The target is the NTP pyrophosphohydrolase MazG putative catalytic core domain-containing protein, from bacteria.

Target sequence: MNIKQLQKQIHEQNVKAGWWDNPREKGTLLCLIHSEISEAMEGERKDLMDDHLPHRKMAEVELADAVIRILDYAHAFGYDIESAITEKLEYNKHRSDHQRENRAKSGGKQF

Starting binder, a nanobody numbered sequentially from its first residue: EVQLVESGGGLVQAGGSLRLSCVASGIDISNNAMAWYRQPPGNERDWVATISRTFTDEADSVKGRFTVSRDNAKNTLYLQMNSLEPEDTATYYCWDGGKEIWGQGTLVTVSS

Here is the predicted structure of the unmutated complex.
Amino acid sequence: MNIKQLQKQIHEQNVKAGWWDNPREKGTLLCLIHSEISEAMEGERKDLMDDHLPHRKMAEVELADAVIRILDYAHAFGYDIESAITEKLEYNKHRSDHQRENRAKSGGKQF
Amino acid sequence: EVQLVESGGGLVQAGGSLRLSCVASGIDISNNAMAWYRQPPGNERDWVATISRTFTDEADSVKGRFTVSRDNAKNTLYLQMNSLEPEDTATYYCWDGGKEIWGQGTLVTVSS
């Protein structure tokens, strides 16, 4: 299952569960993503297992919850996260290649 | 005043086609996500299709049969529904992501 498929599946499930029946304030939705990250940090600090999925570390589950919230938001508001990630990774690759190439030129002329 | 007004629902036989329209007023839909949802009688609301500047998709249960589109000059969202099945019977709702508002819905009934 790729990110595009997961984004769709998450939104379909959350809509059926009634999460989108009432208006959702965007700032609150984004803040709730932060709250999952904060819970992940607390799980790492205390080395906790998850209460609901006790075979997993709490931090792992809270990070998964954050991803679920991100992808639900993205699908609801028509963001293609997989394509955006792909474009950003390609952009970053170009910057990294340019920096390495400049350093090689500079060091190669040390004679 | 912000409104979404759906139209184009009605009774249709299985295998038939309908085109739903959602005319927006008081908002400009061109930069927003716009979507169709549906609620079958006695059941939960389902996602049907979403369109934005960078994203278009339809639910797997309707992909290949339904196509979401929009005409920004007319400030109108469309749902072209082909090869309709009795399971497509529902009230269809237009949704705008900019103001997060719903239309009143339009009923589609597909008879066998």
């Amino acid at each position: 299952m790729n990110i595009k498929q997961l984004q769709k599946q998450i939104h379909e499930q959350n809509v059926k569960a009634g999460w989108w029946d009432n208006p959702r304030e965007k700032g609150t939705l984004l803040c709730l993503i932060h709250s999952e990250i904060s819970e992940a940090m607390e799980g790492e600090r205390k080395d906790l297992m998850d209460d609901h999925l006790p075979h997993r570390k709490m931090a792992e589950v809270e990070l998964a919850d954050a991803v679920i919230r991100i992808l639900d938001y993205a699908h609801a508001f028509g963001y293609d996260i997989e394509s955006a990630i792909t474009e950003k990774l390609e952009y970053n690759k170009h910057r990294s290649d340019h920096q390495r190439e400049n350093r090689a030129k500079s060091g190669g002329k040390q004679f | 005043e912000v409104q979404l007004v759906e139209s184009g629902g009605g009774l249709v036989q299985a295998g038939g086609s309908l085109r739903l329209s959602c005319v927006a007023s008081g908002i400009d839909i061109s930069n927003n996500a716009m979507a169709w949802y549906r609620q079958p009688p006695g059941n939960e609301r389902d996602w049907v299709a979403t369109i934005s500047r960078t994203f278009t998709d339809e639910a797997d249960s309707v992909k290949g049969r339904f196509t979401v589109s929009r005409d920004n000059a007319k400030n109108t969202l469309y749902l072209q529904m082909n090869s309709l099945e009795p399971e497509d019977t529902a009230t269809y709702y237009c949704w705008d992501g900019g103001k997060e508002i719903w239309g009143q819905g339009t009923l589609v009934t597909v008879s066998s």

Every structure and every binding outcome below is computed by a structure prediction model; nothing here has been measured in an assay.

Trial 1. What happens to the starting nanobody, the first baseline, with serine in place of Thr50, lysine in place of Thr54 and glutamine in place of Glu100?

Prediction: the triple mutation is predicted to impair binding severely, and the baseline stays as it is. In the baseline, Thr50 and Thr54, both in CDR2, lie lightly against the target around Gly78. Glu100, in CDR3, hydrogen-bonds to the backbone of the target's Arg24 and rests against Arg24 and Phe77. With the mutations, the model no longer settles on one way of docking, so there are no new contacts to compare. Lysine is longer than threonine and charged, so crowding at position 54 is one possible reason, but the trial cannot separate the three changes.

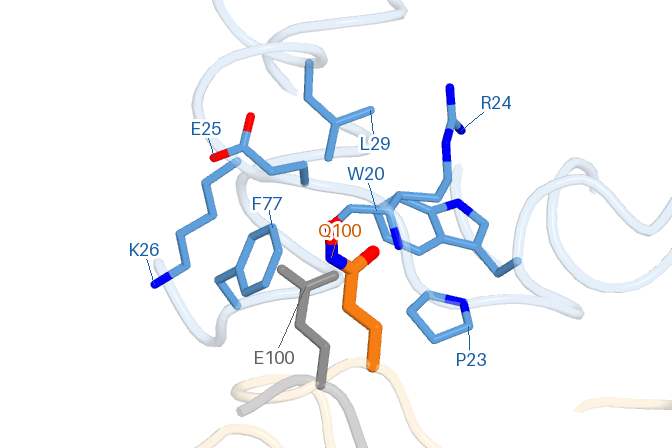
Glutamine in place of the binder's Glu100, with the old side chain in gray, the new one in orange, and target residues including Arg24, Lys26 and Phe77 in blue. Each close-up shows one of several predicted models, with close polar atoms joined by dashes; the text follows the consensus of the predictions, so the two can differ.

Trial 2. What if the baseline takes tyrosine in place of Phe55 and serine in place of Glu100?

Prediction: this pair is much less likely to bind, by the model, and it is not carried forward. Phe55, in CDR2, begins in contact with the target's His75, Gly78 and Asp80, while Glu100 holds the Arg24 backbone and touches Phe77. No reliable docked arrangement comes out for the variant. Serine is much smaller than glutamate, so it may give up some of the contact around Arg24 and Phe77. Tyrosine changes at the same time, so the blame stays shared.

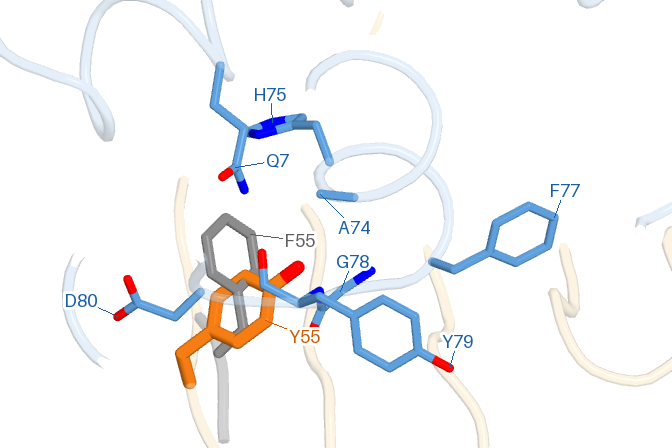
Tyrosine in place of the binder's Phe55, laid onto the baseline's pose, near the target's His75, Gly78 and Asp80.

Trial 3. How does the baseline respond to aspartate in place of Ser52 together with tyrosine in place of Phe55?

Prediction: computed binding goes down by a large margin, and the baseline is kept. Ser52 sits in CDR2, where its side chain hydrogen-bonds to the backbone of the target's Gly78 and nestles against that residue. Phe55 covers His75, Gly78 and Asp80 close by. The model loses its confidence in where the variant docks. Aspartate brings a full negative charge to a place filled by a small, neutral side chain, which is a plausible cause, though tyrosine at 55 may contribute.

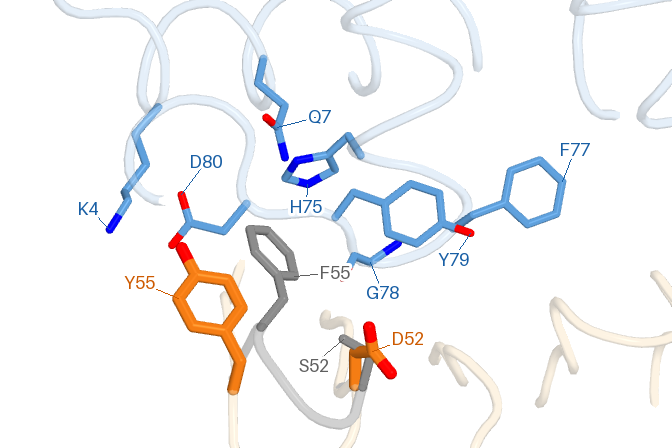
Aspartate in place of the binder's Ser52 and tyrosine in place of Phe55, laid onto the baseline's pose, near the target's His75, Gly78 and Asp80.

Trial 4. What follows from serine in place of Ala33, lysine in place of Phe55 and valine in place of Trp95?

Prediction: the triple mutant is expected to be a far weaker binder, so the baseline is unchanged. Ala33 in CDR1 and Trp95 in CDR3 both meet the target's Phe77, and Trp95 also covers Ala76. Phe55 adds its contact with His75, Gly78 and Asp80. None of this can be traced in the variant, whose docking is left unresolved. Valine is much smaller than tryptophan and not aromatic, so lost contact with Phe77 probably matters, but three positions change at once.

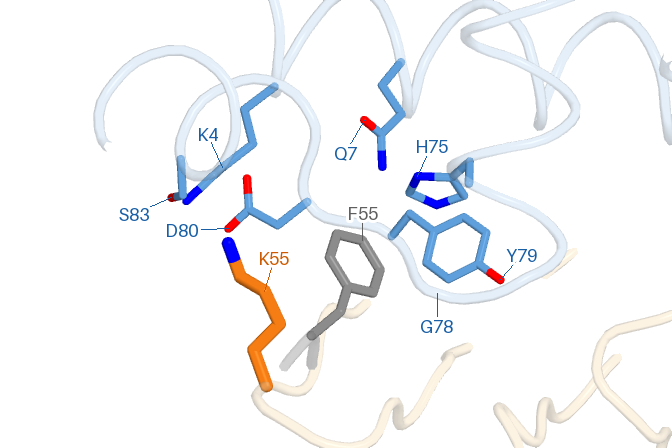
Lysine in place of the binder's Phe55, laid onto the baseline's pose, near the target's His75, Gly78 and Asp80.

Trial 5. Can the baseline take tyrosine in place of Asp57, serine in place of Ala59 and leucine in place of Glu100?

Prediction: the combination is predicted to be strongly harmful, and nothing is carried forward. Asp57, in CDR2, makes a salt bridge with the target's Lys8. Ala59, also in CDR2, only grazes Glu12, and Glu100 engages Arg24 and Phe77. The model finds no dependable placement for the variant. Tyrosine has no negative charge to pair with Lys8, and that may be part of the loss; the share owed to leucine at 100 or serine at 59 is unknown.

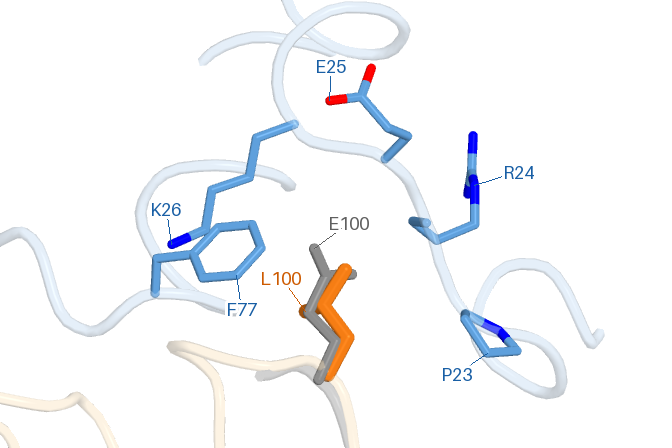
Leucine in place of the binder's Glu100, laid onto the baseline's pose, near the target's Pro23, Arg24, Lys26 and Phe77.

Trial 6. What does the baseline gain or lose with threonine in place of Asp28 and isoleucine in place of Glu100?

Prediction: the pair is predicted to improve binding, and this variant becomes the new baseline. Asp28, in CDR1, has no steady contact with the target, and neither does the threonine that replaces it. At position 100 the side chain's hydrogen bond to the Arg24 backbone disappears, but isoleucine lies against Pro23, Arg24, Lys26 and Phe77, a broader surface than glutamate covered. A nonpolar side chain suits Pro23 and Phe77, which probably helps. The two mutations are not tested apart, so a contribution from Thr28 remains possible.

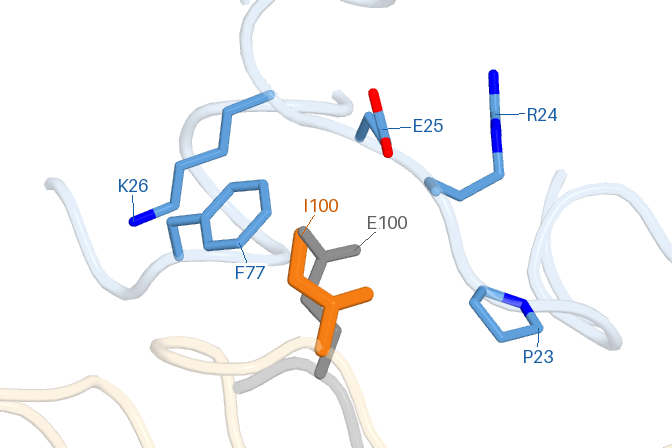
Isoleucine in place of the binder's Glu100, near the target's Pro23, Arg24, Lys26 and Phe77.

Trial 7. With Thr28 and Ile100 now in the baseline, what do leucine in place of Phe55 and serine in place of Asp57 do?

Prediction: binding is predicted to suffer badly, and the baseline stands. Before the change, Phe55 touches His75, Gly78 and Asp80 on the target, and Asp57 pairs with Lys8. Afterwards the model cannot place the binder with any certainty. Serine is neutral, so the charge pairing with Lys8 cannot form, which is a likely weakness. Leucine at 55 changes alongside it, so this trial alone does not settle which mutation does the damage.

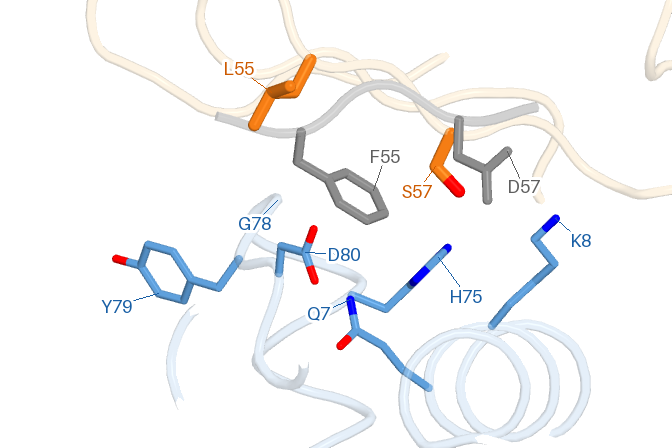
Leucine in place of the binder's Phe55 and serine in place of Asp57, laid onto the baseline's pose, near the target's Lys8, His75 and Gly78.

Trial 8. How does the baseline fare with asparagine in place of Asp57, valine in place of Gly97 and phenylalanine in place of Ile100?

Prediction: this variant is much less likely to bind, by the model, and is dropped. Asp57 starts out bridged to the target's Lys8. Gly97, in CDR3, hydrogen-bonds through its own backbone to Lys26, and Ile100 covers Pro23, Arg24, Lys26 and Phe77. The variant's position on the target is left unclear. Asparagine is close to aspartate in size but uncharged, so losing the attraction to Lys8 may again count. The two CDR3 mutations could be just as important.

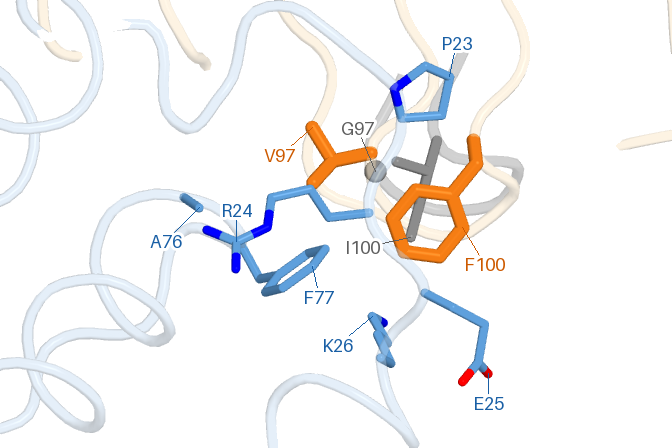
Valine in place of the binder's Gly97 and phenylalanine in place of Ile100, near the target's Arg24, Lys26 and Phe77.

Trial 9. What if the baseline receives aspartate in place of Asn32 and leucine in place of Phe55?

Prediction: computed binding stays about level, so the pair is harmless but is not carried forward. Position 32, in CDR1, has no steady target contact before or after. Leu55 keeps its contact with Gly78 but gives up His75 and Asp80. Elsewhere, the Thr54 side chain gains a hydrogen bond to the Gly78 backbone and Asp57 rests against Lys8, while Gly97 loses its backbone hydrogen bond to Lys26. These gains and losses may offset one another. Leucine at 55 is tolerated here with Asp57 intact, which shifts suspicion in Trial 7 towards serine at 57.

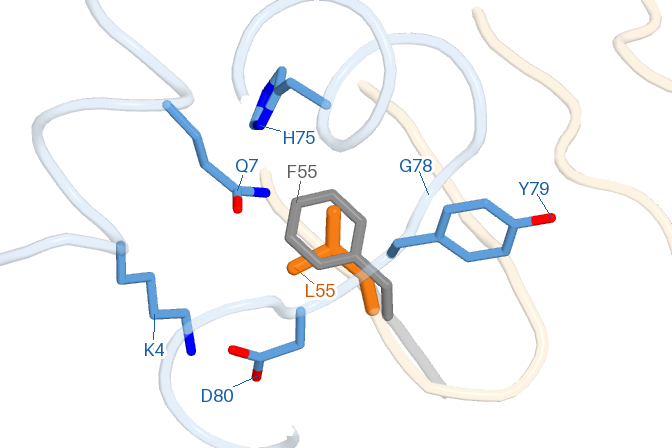
Leucine in place of the binder's Phe55, near the target's His75, Gly78 and Asp80.

Trial 10. What is the effect of leucine in place of Trp95, glutamine in place of Gly97 and arginine in place of Ile100?

Prediction: the three CDR3 mutations together are predicted to be very harmful, and the baseline is retained. Trp95 lies over the target's Ala76 and Phe77, Gly97 bonds through its backbone to Lys26, and Ile100 fills the area around Pro23, Arg24, Lys26 and Phe77. No trustworthy docking emerges once all three change. Arginine puts a positive charge near the target's own Arg24 and Lys26, so repulsion is a reasonable guess, but the smaller Leu95 and bulkier Gln97 are also candidates.

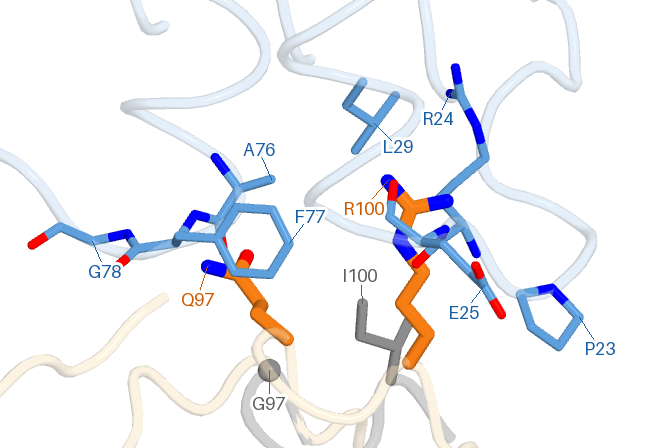
Glutamine in place of the binder's Gly97 and arginine in place of Ile100, laid onto the baseline's pose, near the target's Arg24, Ala76 and Phe77.

Trial 11. Does the baseline accept tyrosine in place of Ser52 and serine in place of Ala59?

Prediction: the double mutant is expected to be a far weaker binder, and the baseline does not move. Ser52 hydrogen-bonds to the backbone of the target's Gly78 and sits close against it; Ala59 makes only slight contact with Glu12. The model gives no firm answer on how the variant would dock. Tyrosine also carries a hydroxyl but is far larger than serine, so it may not fit this close contact. Serine at 59 is a small change, though its effect is not isolated.

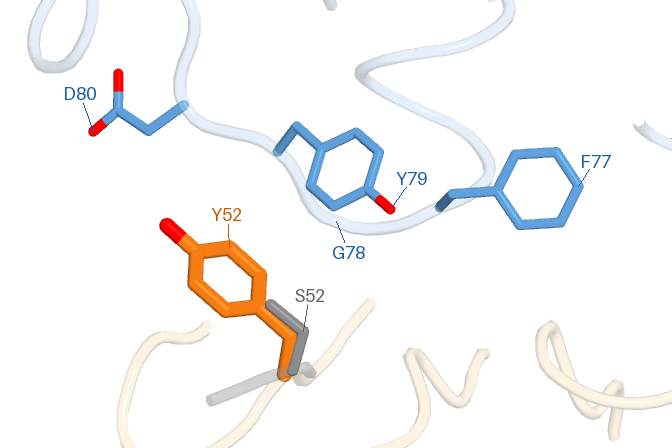
Tyrosine in place of the binder's Ser52, laid onto the baseline's pose, near the target's Phe77, Gly78 and Asp80.

Trial 12. What happens with leucine in place of Glu58 and threonine in place of Ile100?

Prediction: no real change in binding is expected, by the model, and the baseline is kept. Position 58, in CDR2, bonds to the target's Lys8 through its backbone, and that bond survives the new side chain. Thr100 loses contact with Pro23 and Lys26 but still touches Arg24 and Phe77, and its side chain hydrogen-bonds to the Arg24 backbone. Phe55 also picks up contact with Tyr79. The new hydrogen bond may make up for the smaller nonpolar surface.

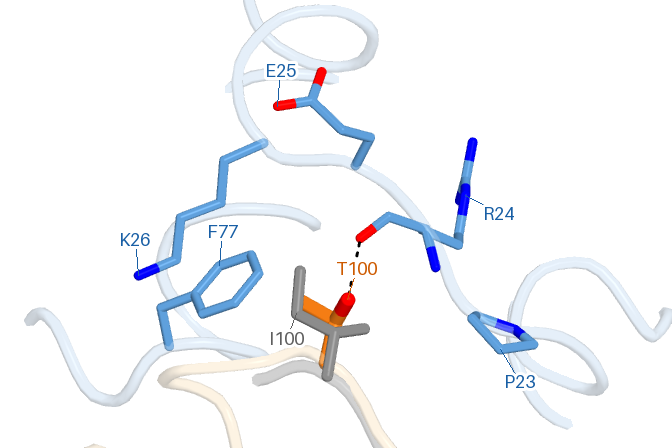
Threonine in place of the binder's Ile100, near the target's Pro23, Arg24, Lys26 and Phe77.

Trial 13. How does the baseline handle isoleucine in place of Thr50, glycine in place of Ser52 and arginine in place of Gly97?

Prediction: computed binding drops heavily, and none of the three is adopted. Thr50 lightly touches the target's His75, Ala76 and Gly78; Ser52 bonds to the Gly78 backbone; Gly97 bonds to Lys26 through its backbone. The variant has no docking the model can stand behind. Glycine has no side chain with which to replace serine's hydrogen bond, a likely cost. Isoleucine at 50 and the large, charged arginine at 97 may add to it.

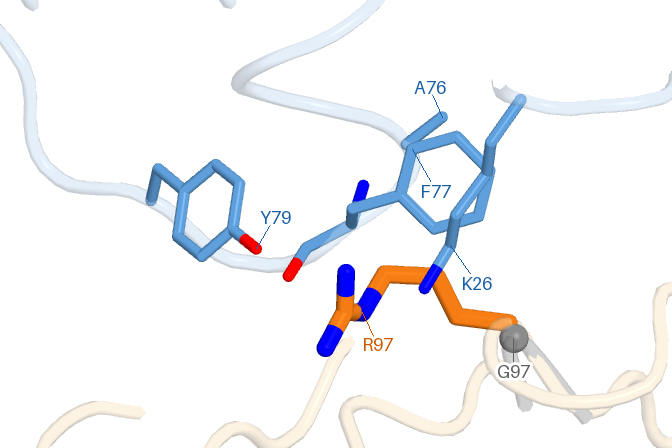
Arginine in place of the binder's Gly97, laid onto the baseline's pose, near the target's Lys26, Ala76 and Phe77.

Trial 14. What comes of arginine in place of Ser52 and proline in place of Gly97?

Prediction: the pair is predicted to impair binding greatly, leaving the baseline in place. The residues replaced are the serine that holds the target's Gly78 and the glycine whose backbone reaches Lys26. With both gone, the model is unsure where the binder sits. Arginine is long and charged where serine is small and neutral, so a poor fit against Gly78 is plausible. Proline at 97 could be equally disruptive, and the trial does not tell them apart.

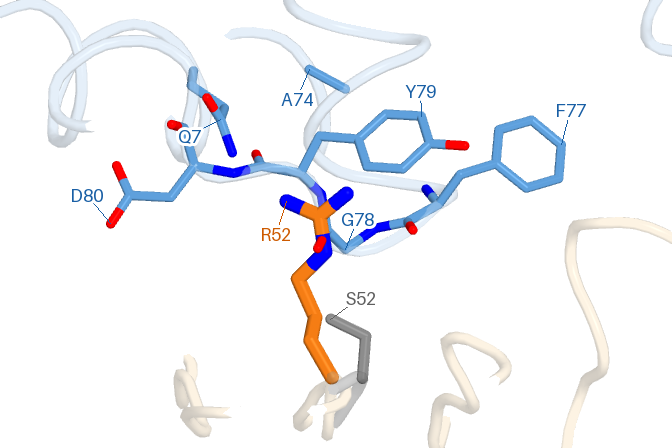
Arginine in place of the binder's Ser52, laid onto the baseline's pose, near the target's Phe77, Gly78 and Asp80.

Trial 15. What if aspartate replaces Ser52, glycine replaces Phe55 and phenylalanine replaces Ile100?

Prediction: this triple mutant is much less likely to bind, by the model, and the baseline remains. It alters the Ser52 hydrogen bond to Gly78, the Phe55 contact with His75, Gly78 and Asp80, and the Ile100 contact with Pro23, Arg24, Lys26 and Phe77. The model cannot fix the variant in place. Glycine removes the whole side chain at 55, so contact there is probably lost, but no single mutation can be held responsible.

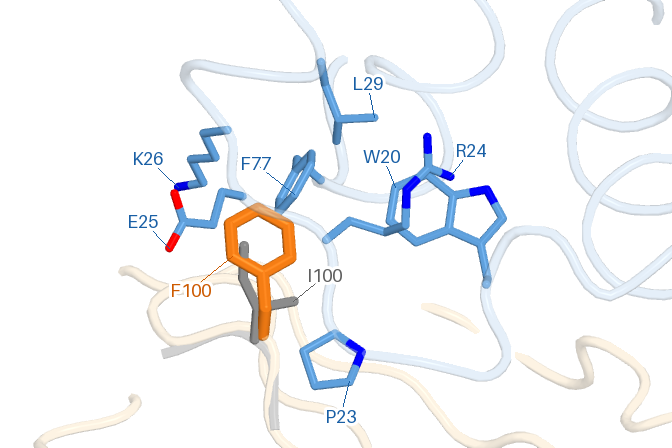
Phenylalanine in place of the binder's Ile100, laid onto the baseline's pose, near the target's Pro23, Arg24, Lys26 and Phe77.

Trial 16. Is there room for leucine in place of Ala33, phenylalanine in place of Ala59 and phenylalanine in place of Gly97?

Prediction: the enlarged side chains are predicted to be highly harmful together, and the baseline is unchanged. Ala33 sits against the target's Phe77, Ala59 brushes Glu12, and Gly97 bonds to Lys26 through its backbone. The model offers no convincing docked state for the variant. All three replacements are bulkier than the originals, so crowding is the natural inference, without showing which position is the tightest.

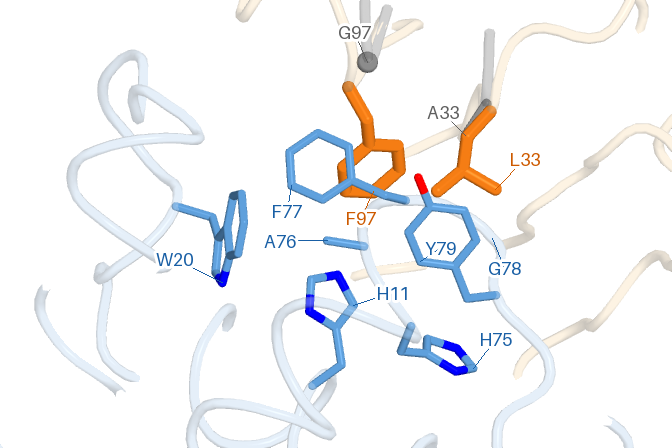
Leucine in place of the binder's Ala33 and phenylalanine in place of Gly97, laid onto the baseline's pose, near the target's His75, Ala76 and Phe77.

Trial 17. What do leucine in place of Phe55, leucine in place of Thr56 and glycine in place of Lys99 do together?

Prediction: the trio is expected to be a stronger binder, and it becomes the new baseline. Leu55 keeps only the Gly78 part of phenylalanine's contact. Thr54 gains a side chain hydrogen bond to the Gly78 backbone, and Gly97 loses its backbone bond to Lys26. Positions 56, in CDR2, and 99, in CDR3, have no steady target contact before or after. Much the same contact changes appear in Trial 9 without a gain, so the contacts do not explain this improvement. Leu56 or Gly99 may help indirectly, but neither is isolated.

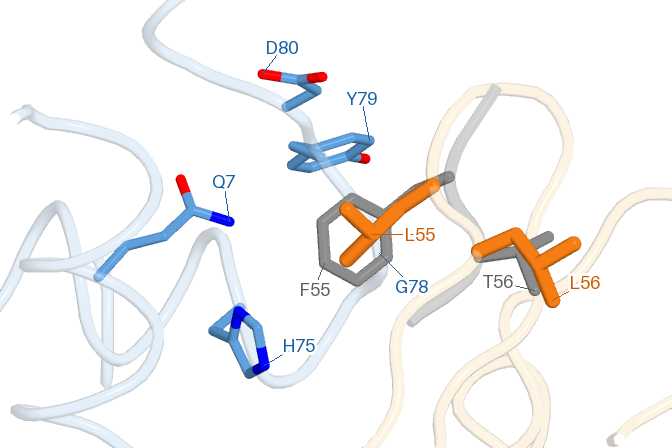
Leucine in place of the binder's Phe55 and Thr56, near the target's His75, Gly78 and Asp80.

Trial 18. How does this newest baseline respond to serine in place of Ala33 and isoleucine in place of Thr54?

Prediction: binding is predicted to fall sharply, and the baseline holds. Ala33 contacts the target's Phe77, and Thr54 hydrogen-bonds through its side chain to the Gly78 backbone. The variant leaves the model without a clear docking solution. Isoleucine is nonpolar and cannot make that side chain hydrogen bond, which may explain part of the loss. Serine at 33, more polar than alanine beside Phe77, may also matter.

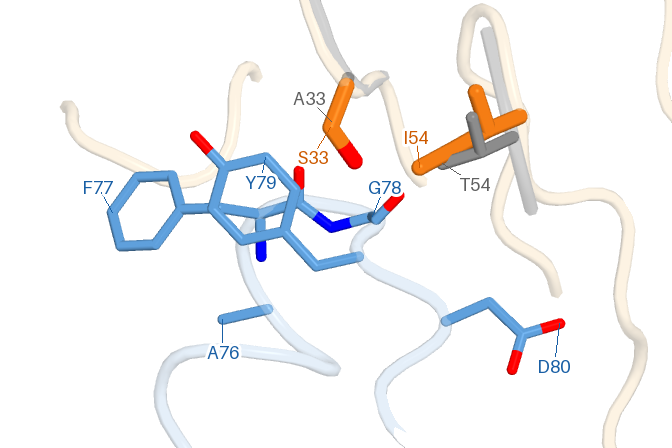
Serine in place of the binder's Ala33 and isoleucine in place of Thr54, laid onto the baseline's pose, near the target's Phe77, Gly78 and Asp80.

The best design overall is the one from Trial 17. It differs from the start by Thr28, Leu55, Leu56, Gly99 and Ile100, and is predicted to bind far better than the start, with moderate confidence in the modelled interface.

Final binder sequence: EVQLVESGGGLVQAGGSLRLSCVASGITISNNAMAWYRQPPGNERDWVATISRTLLDEADSVKGRFTVSRDNAKNTLYLQMNSLEPEDTATYYCWDGGGIIWGQGTLVTVSS

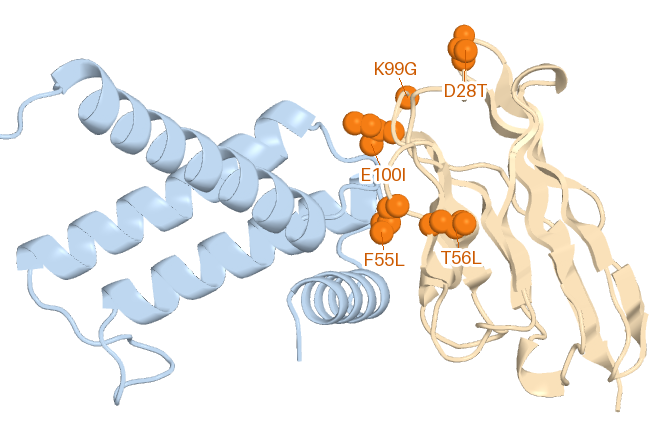
The whole final complex, with the target in pale blue, the binder in pale orange, and the side chains that differ from the start shown as orange spheres.

What does this target want from a binder? The predictions favor a nonpolar centre around the target's Phe77, framed by charge pairing at its lysines. Trp95 covers Ala76 and Phe77, and the variants with smaller valine or leucine there all fare badly, though always alongside other mutations. Ala33 also meets Phe77; serine and leucine both appear only in losing combinations, so keeping a small, nonpolar residue is the cautious choice.

At position 100, the predictions favor isoleucine beside Pro23, Arg24 and Lys26. Threonine is tolerated in its one trial. Arginine is best avoided near those positive charges, while phenylalanine's two failures come with other risky mutations.

Around Gly78, a small side chain with a hydroxyl looks best at position 52: aspartate, tyrosine, glycine and arginine all occur in losing variants. Threonine at 54 can bond to the Gly78 backbone, and lysine and isoleucine are both doubtful there. Position 55 accepts leucine if Asp57 is kept.

Facing Lys8, the predictions favor a negative charge at 57, since tyrosine, serine and asparagine all accompany large losses. The framework residues Asp60 and Asp46 form salt bridges with Lys8 and Lys16 and are untested, so keeping them is sensible. Glu58 bonds through its backbone, which fits with leucine being tolerated there.

Gly97 is best left as glycine. Its bond to Lys26 seems dispensable, because it is absent from the best design, yet every larger residue tried there falls in a losing combination. The clearest caution is about evidence: most losses come from several mutations at once, so these preferences are guides to test one position at a time.